The target is the DNA-directed RNA polymerase sigma-70 factor from Emticicia.

Target sequence: MEVVEDCLKGKESAMKKFYEHFHGFALSVCLSYCENRDDALEIMNDGFLKVFKSLDKIENIERIKPWLRRIMINVAIDHFRKNIKNQTTQLPENIIETNFGDTSVYAQLSSEDIMKAVQSLPTNYRLVFNLYAIEGYSHKEIGEMLNMAESTSRANLSLANGLLREKLRKML

Starting minibinder sequence: SDDDDEKRYSYLEKELSLIAAKYIVILWDFPKEKREEVYEKIKDEIKEELKEEYEKYGFEFSEEDESYKEQIKKIKRVFD

In silico complex, binder last:
């Protein structure tokens, strides 16, 4: 909290301390939106530039993490928005059949395994999965954020989950 | 220091969110009307796995912790 107050006062050394303090959190937010760490670092650094330009606009300093998270997410969306426009609009009709029997098998998978699987998704499925499953946005909110129909967000999540299930099974 | 604790807690929050995402994937594979039933069957396993992350990062686990409650709320949204 002191580091945020010092940044608001314009102390340059405080900006470095702010970056170092929030670096892990910010990188963790960006990592799952990207194929690899280098892309995540690029998005995170762009996000910090926006944070420092907008830090005086925060209304409640105790809500700095939700505010920072939203900026990182918006930078990630903007970075990949062109790729969403160029994606095919056709959805596969062969939905992976629901299988009730195997919840205990997934208990062996670590958070790092989940991260790697998410990073391997095609961009449009990765964005919807992140916004829904990791960030907790509704399909209505995702539709507004990604400029897609609510039903398209639901369909993309179903396909993302099917792809993730197959990738996670291969890690077992 | 307090700064080190906040940094560690930020890493914990990331790990909790990924574990929650795993269970969202698991529950999504069931028909919507069955997801709550499956959740109730495995909820102690979900809690234990999240609790283990608190302990791994050196934090005392509480069901009243805001990050824990947020992850459980997130998982339960698959019932909607």
């Amino acid at each position: 909290m002191e580091v945020v107050e010092d940044c608001l006062k314009g102390k340059e050394s405080a900006m470095k301390k702010f970056y170092e303090h929030f670096h892990g959190f910010a990188l963790s937010v960006c990592l799952s939106y990207c194929e690899n760490r280098d892309d995540a670092l690029e998005i995170m650094n762009d996000g910090f530039l926006k944070v420092f330009k907008s830090l005086d606009k925060i209304e409640n300093i105790e809500r700095i993490k939700p505010w920072l998270r939203r900026i990182m997410i918006n930078v990630a969306i903007d970075h990949f928005r062109k790729n969403i426009k160029n994606q095919t609009t056709q959805l596969p009709e062969n939905i992976i059949e629901t299988n009730f029997g195997d919840t205990s098998v997934y208990a062996q998978l670590s958070s790092e395994d989940i991260m790697k699987a998410v990073q391997s998704l095609p961009t449009n499925y990765r964005l919807v999965f992140n916004l829904y499953a990791i960030e907790g946005y509704s399909h209505k909110e995702i539709g507004e954020m990604l400029n897609m129909a609510e039903s398209t967000s639901r369909a993309n999540l179903s396909l993302a989950n099917g792809l993730l299930r197959e990738k996670l099974r291969k890690m077992l | 220091s307090d700064d080190d604790d906040e940094k560690r807690y930020s890493y914990l929050e990331k790990e909790l969110s990924l574990i929650a995402a795993k269970y969202i994937v698991i529950l999504w594979d069931f028909p919507k009307e069955k997801r709550e039933e499956v959740y109730e069957k495995i909820k102690d396993e979900i809690k234990e796995e999240l609790k283990e992350e608190y302990e791994k990062y050196g934090f005392e686990f509480s069901e009243e912790d805001e990050s824990y409650k947020e992850q459980i709320k997130k998982i339960k949204r698959v019932f909607d």

All structures and effects on binding are computed rather than measured.

The first step makes the substitution V25I in helix 1 of the binder, where valine rests against the target's F129 and L164. The variant is predicted to be on par with the starting design, which is retained. Isoleucine keeps both contacts and reaches the target's L168, so this hydrophobic patch seems to accept an extra methyl group without rewarding it.

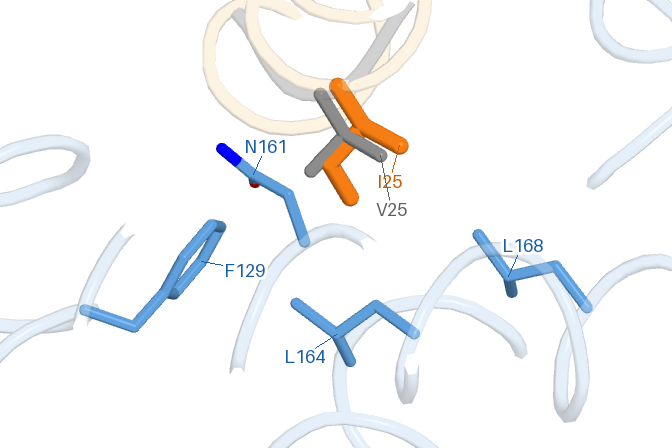
V25I beside target F129, N161, L164 and L168, with the old side chain in gray, the new one in orange and target residues in blue. Throughout, dashed lines are the polar contacts of just the one model drawn; the text follows the consensus of the predictions, so the two can differ.

K22E replaces a helix 1 lysine that hydrogen-bonds to the target backbone at Y106 and L109 and lies against I114. The model says it greatly weakens the interface, and lysine stays. No reliable bound arrangement emerges, but a carboxylate would plausibly be unwelcome beside backbone carbonyl oxygens and a hydrophobic side chain.

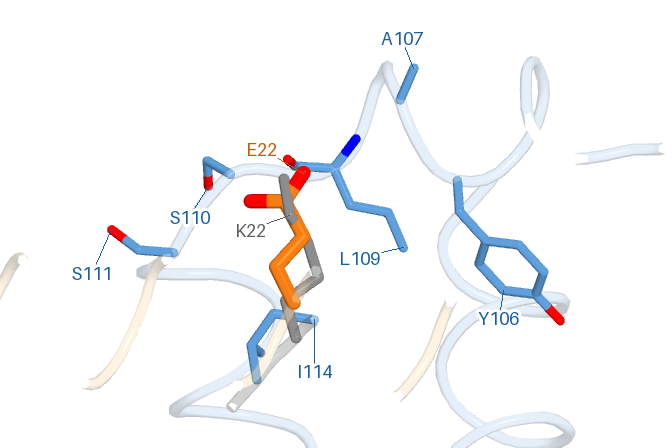
K22E with target Y106, L109, I114 and their neighbours.

In helix 3, V78T alters a valine that only grazes the target's Y132. With threonine in place, affinity is expected to be essentially unchanged, and the substitution is set aside. The contact remains marginal, which probably explains why exchanging a methyl for a hydroxyl matters little.

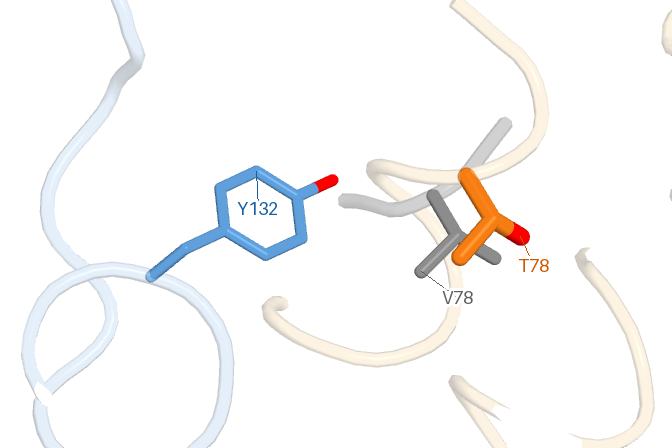
V78T next to target Y132.

K74S shortens a helix 3 lysine that hydrogen-bonds to the backbone of the target's A133 and I134 and touches I134 and G136. Relative to the best design so far, it gives an equivalent predicted binder and is not adopted. Serine scarcely reaches the target's A133, but binder R77 gains a hydrogen bond to the backbone of target Y132, which may compensate.

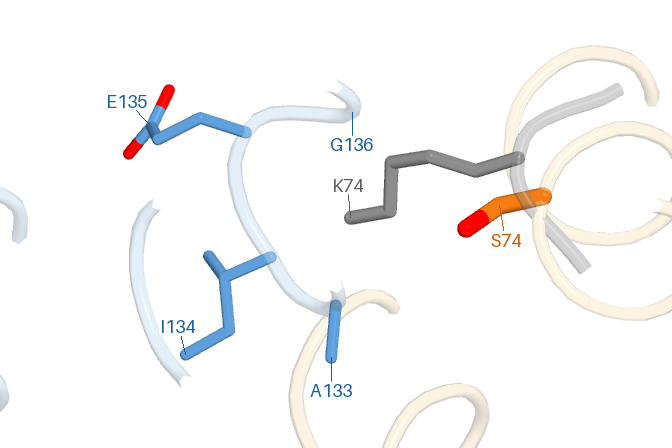
K74S alongside target residues A133 to G136.

L18I+R77L changes two helices together. Binder L18 sits against the target's S111 and M115, while binder R77 hydrogen-bonds to the target backbone at G136 and Y137. The pair is predicted to make a far poorer binder and is discarded. The model cannot place this variant with confidence. A β-branched side chain may fit badly at position 18, and leucine cannot reproduce arginine's hydrogen bonds, but the two effects cannot be separated.

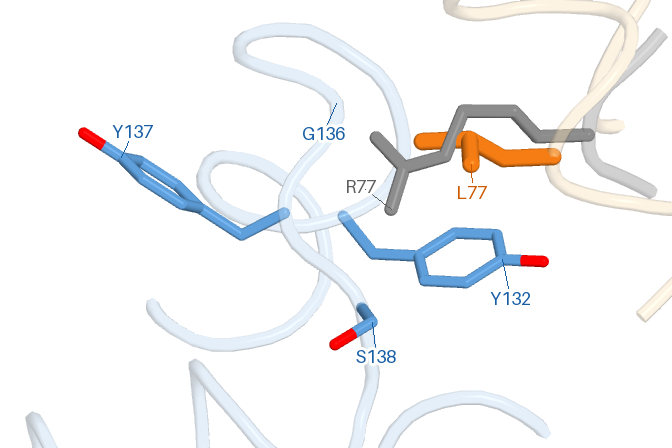
R77L with target Y132, G136, Y137 and S138.

E49Q neutralizes a helix 2 glutamate that just brushes the target's L109. According to the model it strengthens the interface, and this variant becomes the best design so far. Glutamine lies against the target's A107 and hydrogen-bonds to its backbone, while binder E15 and I19 gain packing with target S111, and binder L18 with target I114. An amide can donate a hydrogen bond where a carboxylate cannot, which may help the surrounding surfaces settle together.

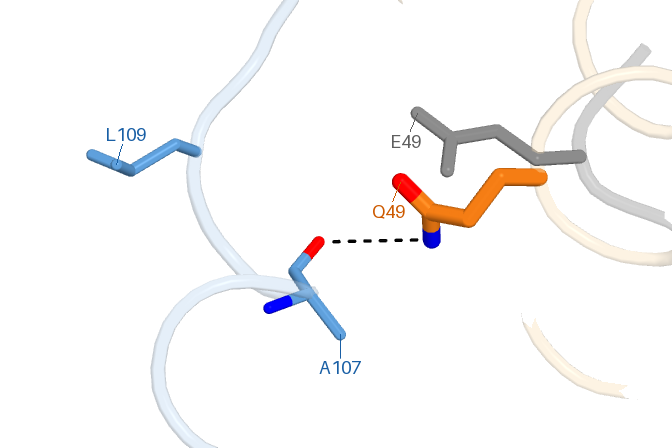
E49Q near target A107 and L109.

On this background, S10Y enlarges a helix 1 serine that touches the target's F25 and hydrogen-bonds to its K65. Computed affinity stays about the same, so serine is kept. Tyrosine leans on both target residues without the hydrogen bond, apparently an even trade of polar contact for packing.

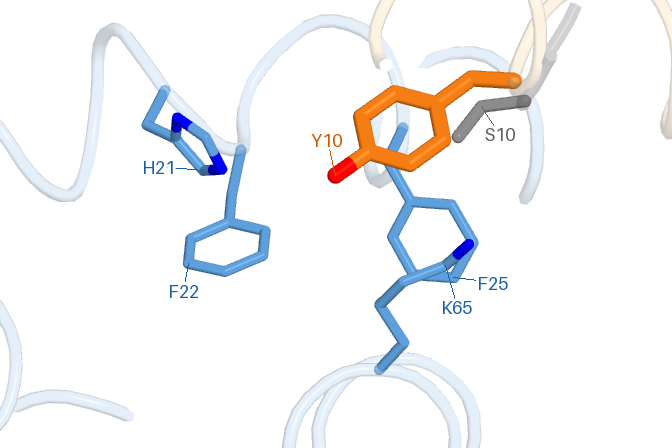
S10Y among target H21, F22, F25 and K65.

Q49I exchanges the glutamine bonded to the backbone of the target's A107 for a branched hydrocarbon. Relative to the best design so far, it makes a much poorer predicted binder, and glutamine remains. Isoleucine finds no lasting contact, and the packing that binder E15, L18 and I19 gained with glutamine disappears. Since glutamate also lacked that packing, isoleucine's shape or lack of polarity may carry a cost of its own.

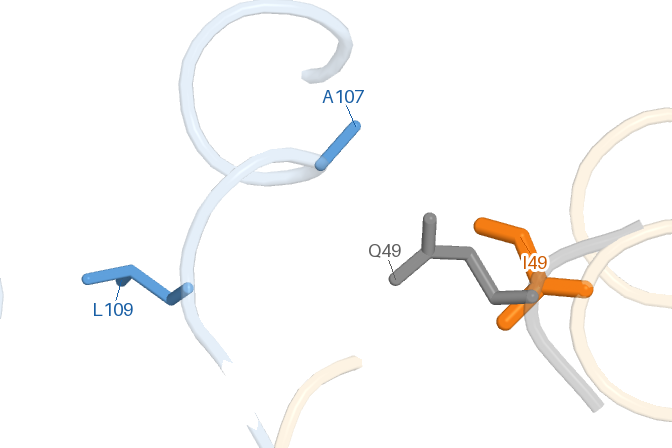
Q49I near target A107 and L109.

E15R+D29S replaces two acidic residues in helix 1. Binder E15 hydrogen-bonds to the target's S111, and binder D29 forms a salt bridge with target R165 and a hydrogen bond to the backbone of target F100. The result is modelled as a far poorer binder and is dropped. Arginine pairs with the target's E112, but serine makes only glancing contacts, and binder Y11, L18 and I19 lose some packing. Losing the bridge to R165 is a plausible cause, although neither substitution is tested alone.

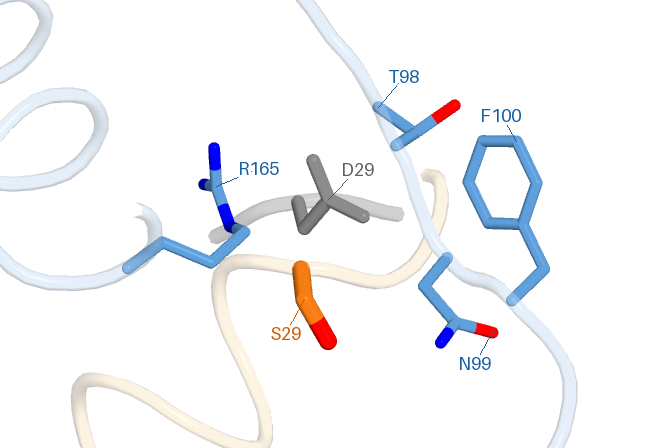
D29S with target T98, N99, F100 and R165.

D29L changes only that aspartate, the partner of the target's F100 and R165, to a nonpolar residue of similar size. The model says it weakens the interface severely, so aspartate is retained. Leucine lies against the target's F100, Y106 and R165 but forms neither the salt bridge nor the hydrogen bond. Packing appears to be a poor replacement for charge complementarity here.

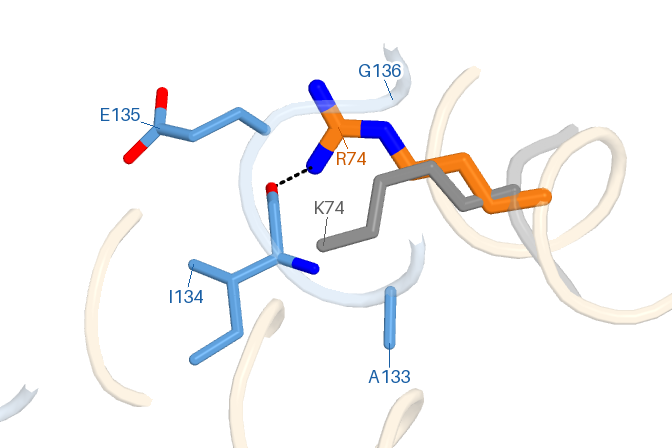
D29L with target T98, F100, Y106 and R165, the old binder superimposed on the new pose.

Y11Q removes a helix 1 aromatic ring that lies over the target's G24. Once glutamine is in the sequence, affinity is predicted to be lower, and tyrosine stays. Glutamine holds no persistent contact, and binder S10 loses touch with target F25. A broad ring probably covers the shallow surface at a glycine better than a flexible polar chain does.

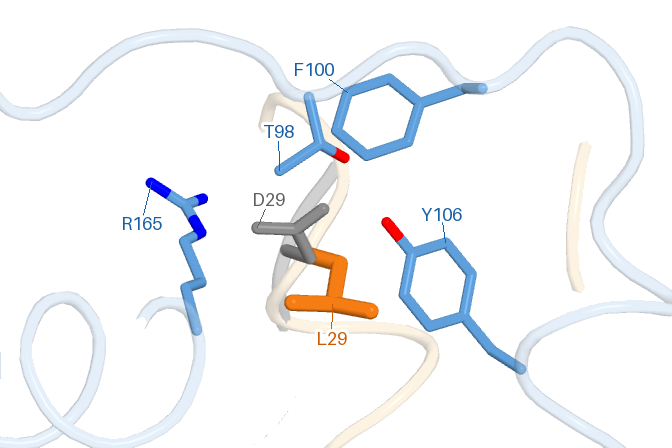
Y11Q opposite target G24.

I24F places an aromatic ring in helix 1 where isoleucine touches the target's A133. Relative to the best design so far, it makes a better predicted binder and is carried forward with E49Q. Phenylalanine spans the target's F129, Y132, A133, L157 and N161. Filling this largely hydrophobic surface seems to outweigh the loss of hydrogen bonds from binder Q49 and K74 to the backbone of target A107 and A133, respectively.

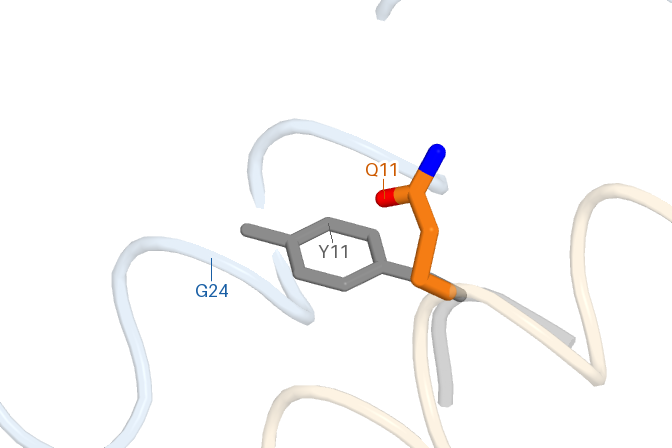
I24F among target F129, Y132, A133, L157 and N161.

K14L+E15G alters adjacent helix 1 residues, a lysine resting on the target's S28 and a glutamate hydrogen-bonded to its S111. The pair is predicted to improve on the best design so far, and both substitutions are kept. Leucine retains the contact with S28 and adds target M115. Glycine hardly reaches S111, which now hydrogen-bonds to binder E53, and binder Y11 shifts from target G24 to S28. The benefit could come from leucine's hydrophobic contact, from the room glycine leaves, or from both.

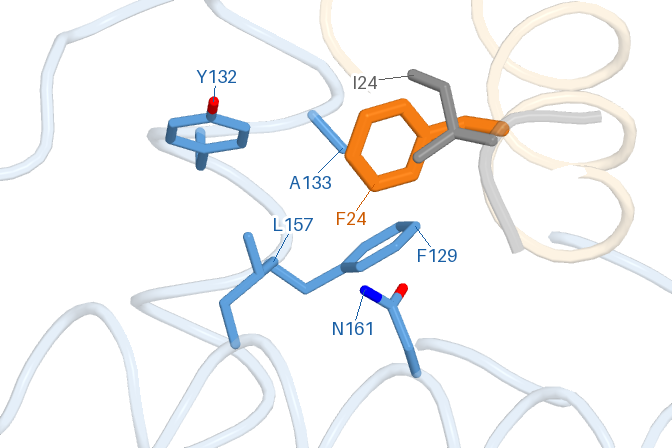
K14L+E15G with target S28, L31, S111 and M115.

In helix 2, I42N replaces an isoleucine at the very edge of contact with the target's T103. The model says the interface is about as strong as before, and the substitution is not taken up. Asparagine hydrogen-bonds to T103, but the bond may only repay the cost of removing water from the two polar groups.

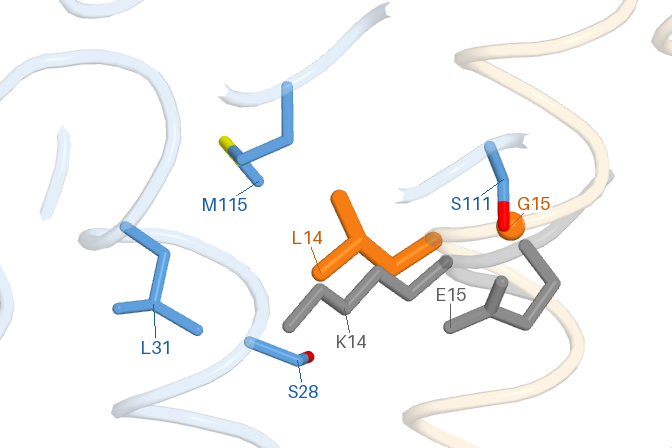
I42N beside target T103.

K22M revisits the lysine that hydrogen-bonds to the backbone of the target's Y106 and L109 and now touches both Y106 and I114. With methionine there, expected affinity is little changed, and lysine is kept. Methionine gives up the hydrogen bonds and nestles among the target's Y106, L109, I114 and L168. Positive charge thus appears dispensable, suggesting that glutamate fared badly by bringing a negative charge into a partly nonpolar site.

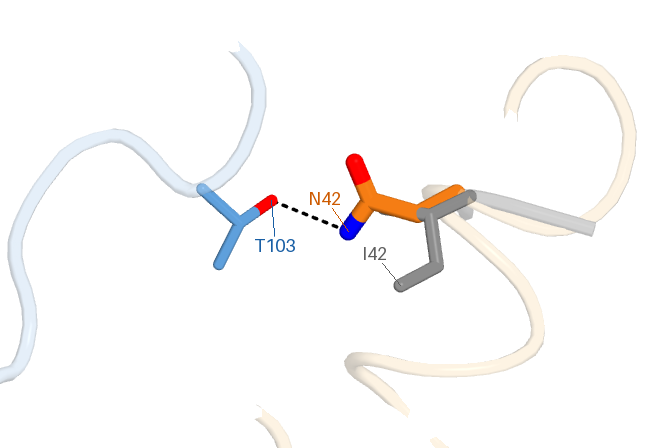
K22M among target Y106, A107, L109, I114 and L168.

Near the binder's N-terminus, D3N neutralizes an aspartate that touches and hydrogen-bonds to the target's H21. Relative to the best design so far, it gives an equivalent binder in the model and is left out. Asparagine only skims the target's E20 and H21, so the lost peripheral hydrogen bond probably contributes little.

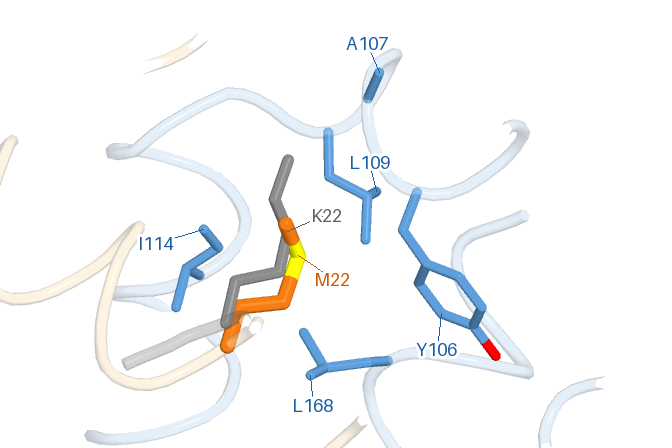
D3N near target E20 and H21.



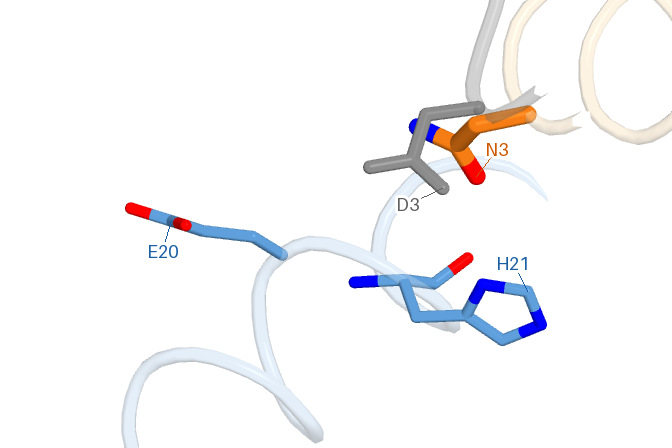
D3N in close-up with target E20 and H21.

The best design overall carries K14L+E15G+I24F+E49Q. It is predicted to bind far better than the starting design, with a confidently modelled interface.

Final sequence: SDDDDEKRYSYLELGLSLIAAKYFVILWDFPKEKREEVYEKIKDEIKEQLKEEYEKYGFEFSEEDESYKEQIKKIKRVFD

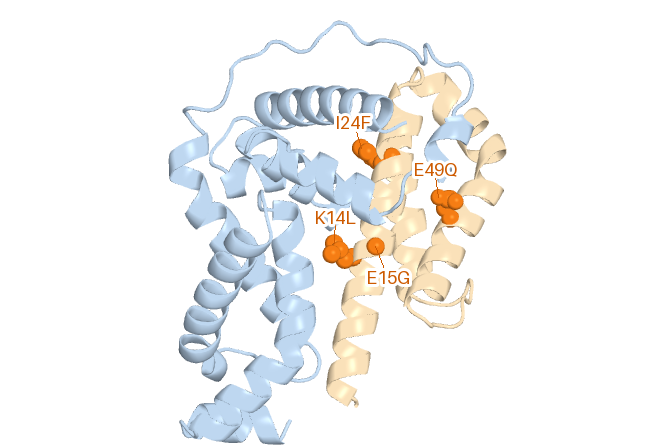
The whole final complex, with the target in pale blue, the binder in pale orange and the side chains that differ from the start as orange spheres.

The predictions favor a binder whose first helix presents a long, mainly hydrophobic face to this target. That face is best served by an aromatic ring at position 24 against the target's Y132, A133 and L157, and by tyrosine rather than glutamine at position 11. Leucine at 14 and glycine at 15 are favored as a pair, and position 25 accepts valine or isoleucine. Two polar choices support this packing: aspartate at binder position 29, opposite the target's R165, and glutamine at position 49, beside the target's A107. Binder position 22 suits a long side chain, either lysine or methionine.

The predictions disfavor glutamate at binder position 22 and aliphatic replacements at 29 or 49. They also argue for keeping binder L18 and R77, although these are changed only together. Lone hydrogen bonds gained or lost at the margins, as at binder positions 3 and 42, make little computed difference.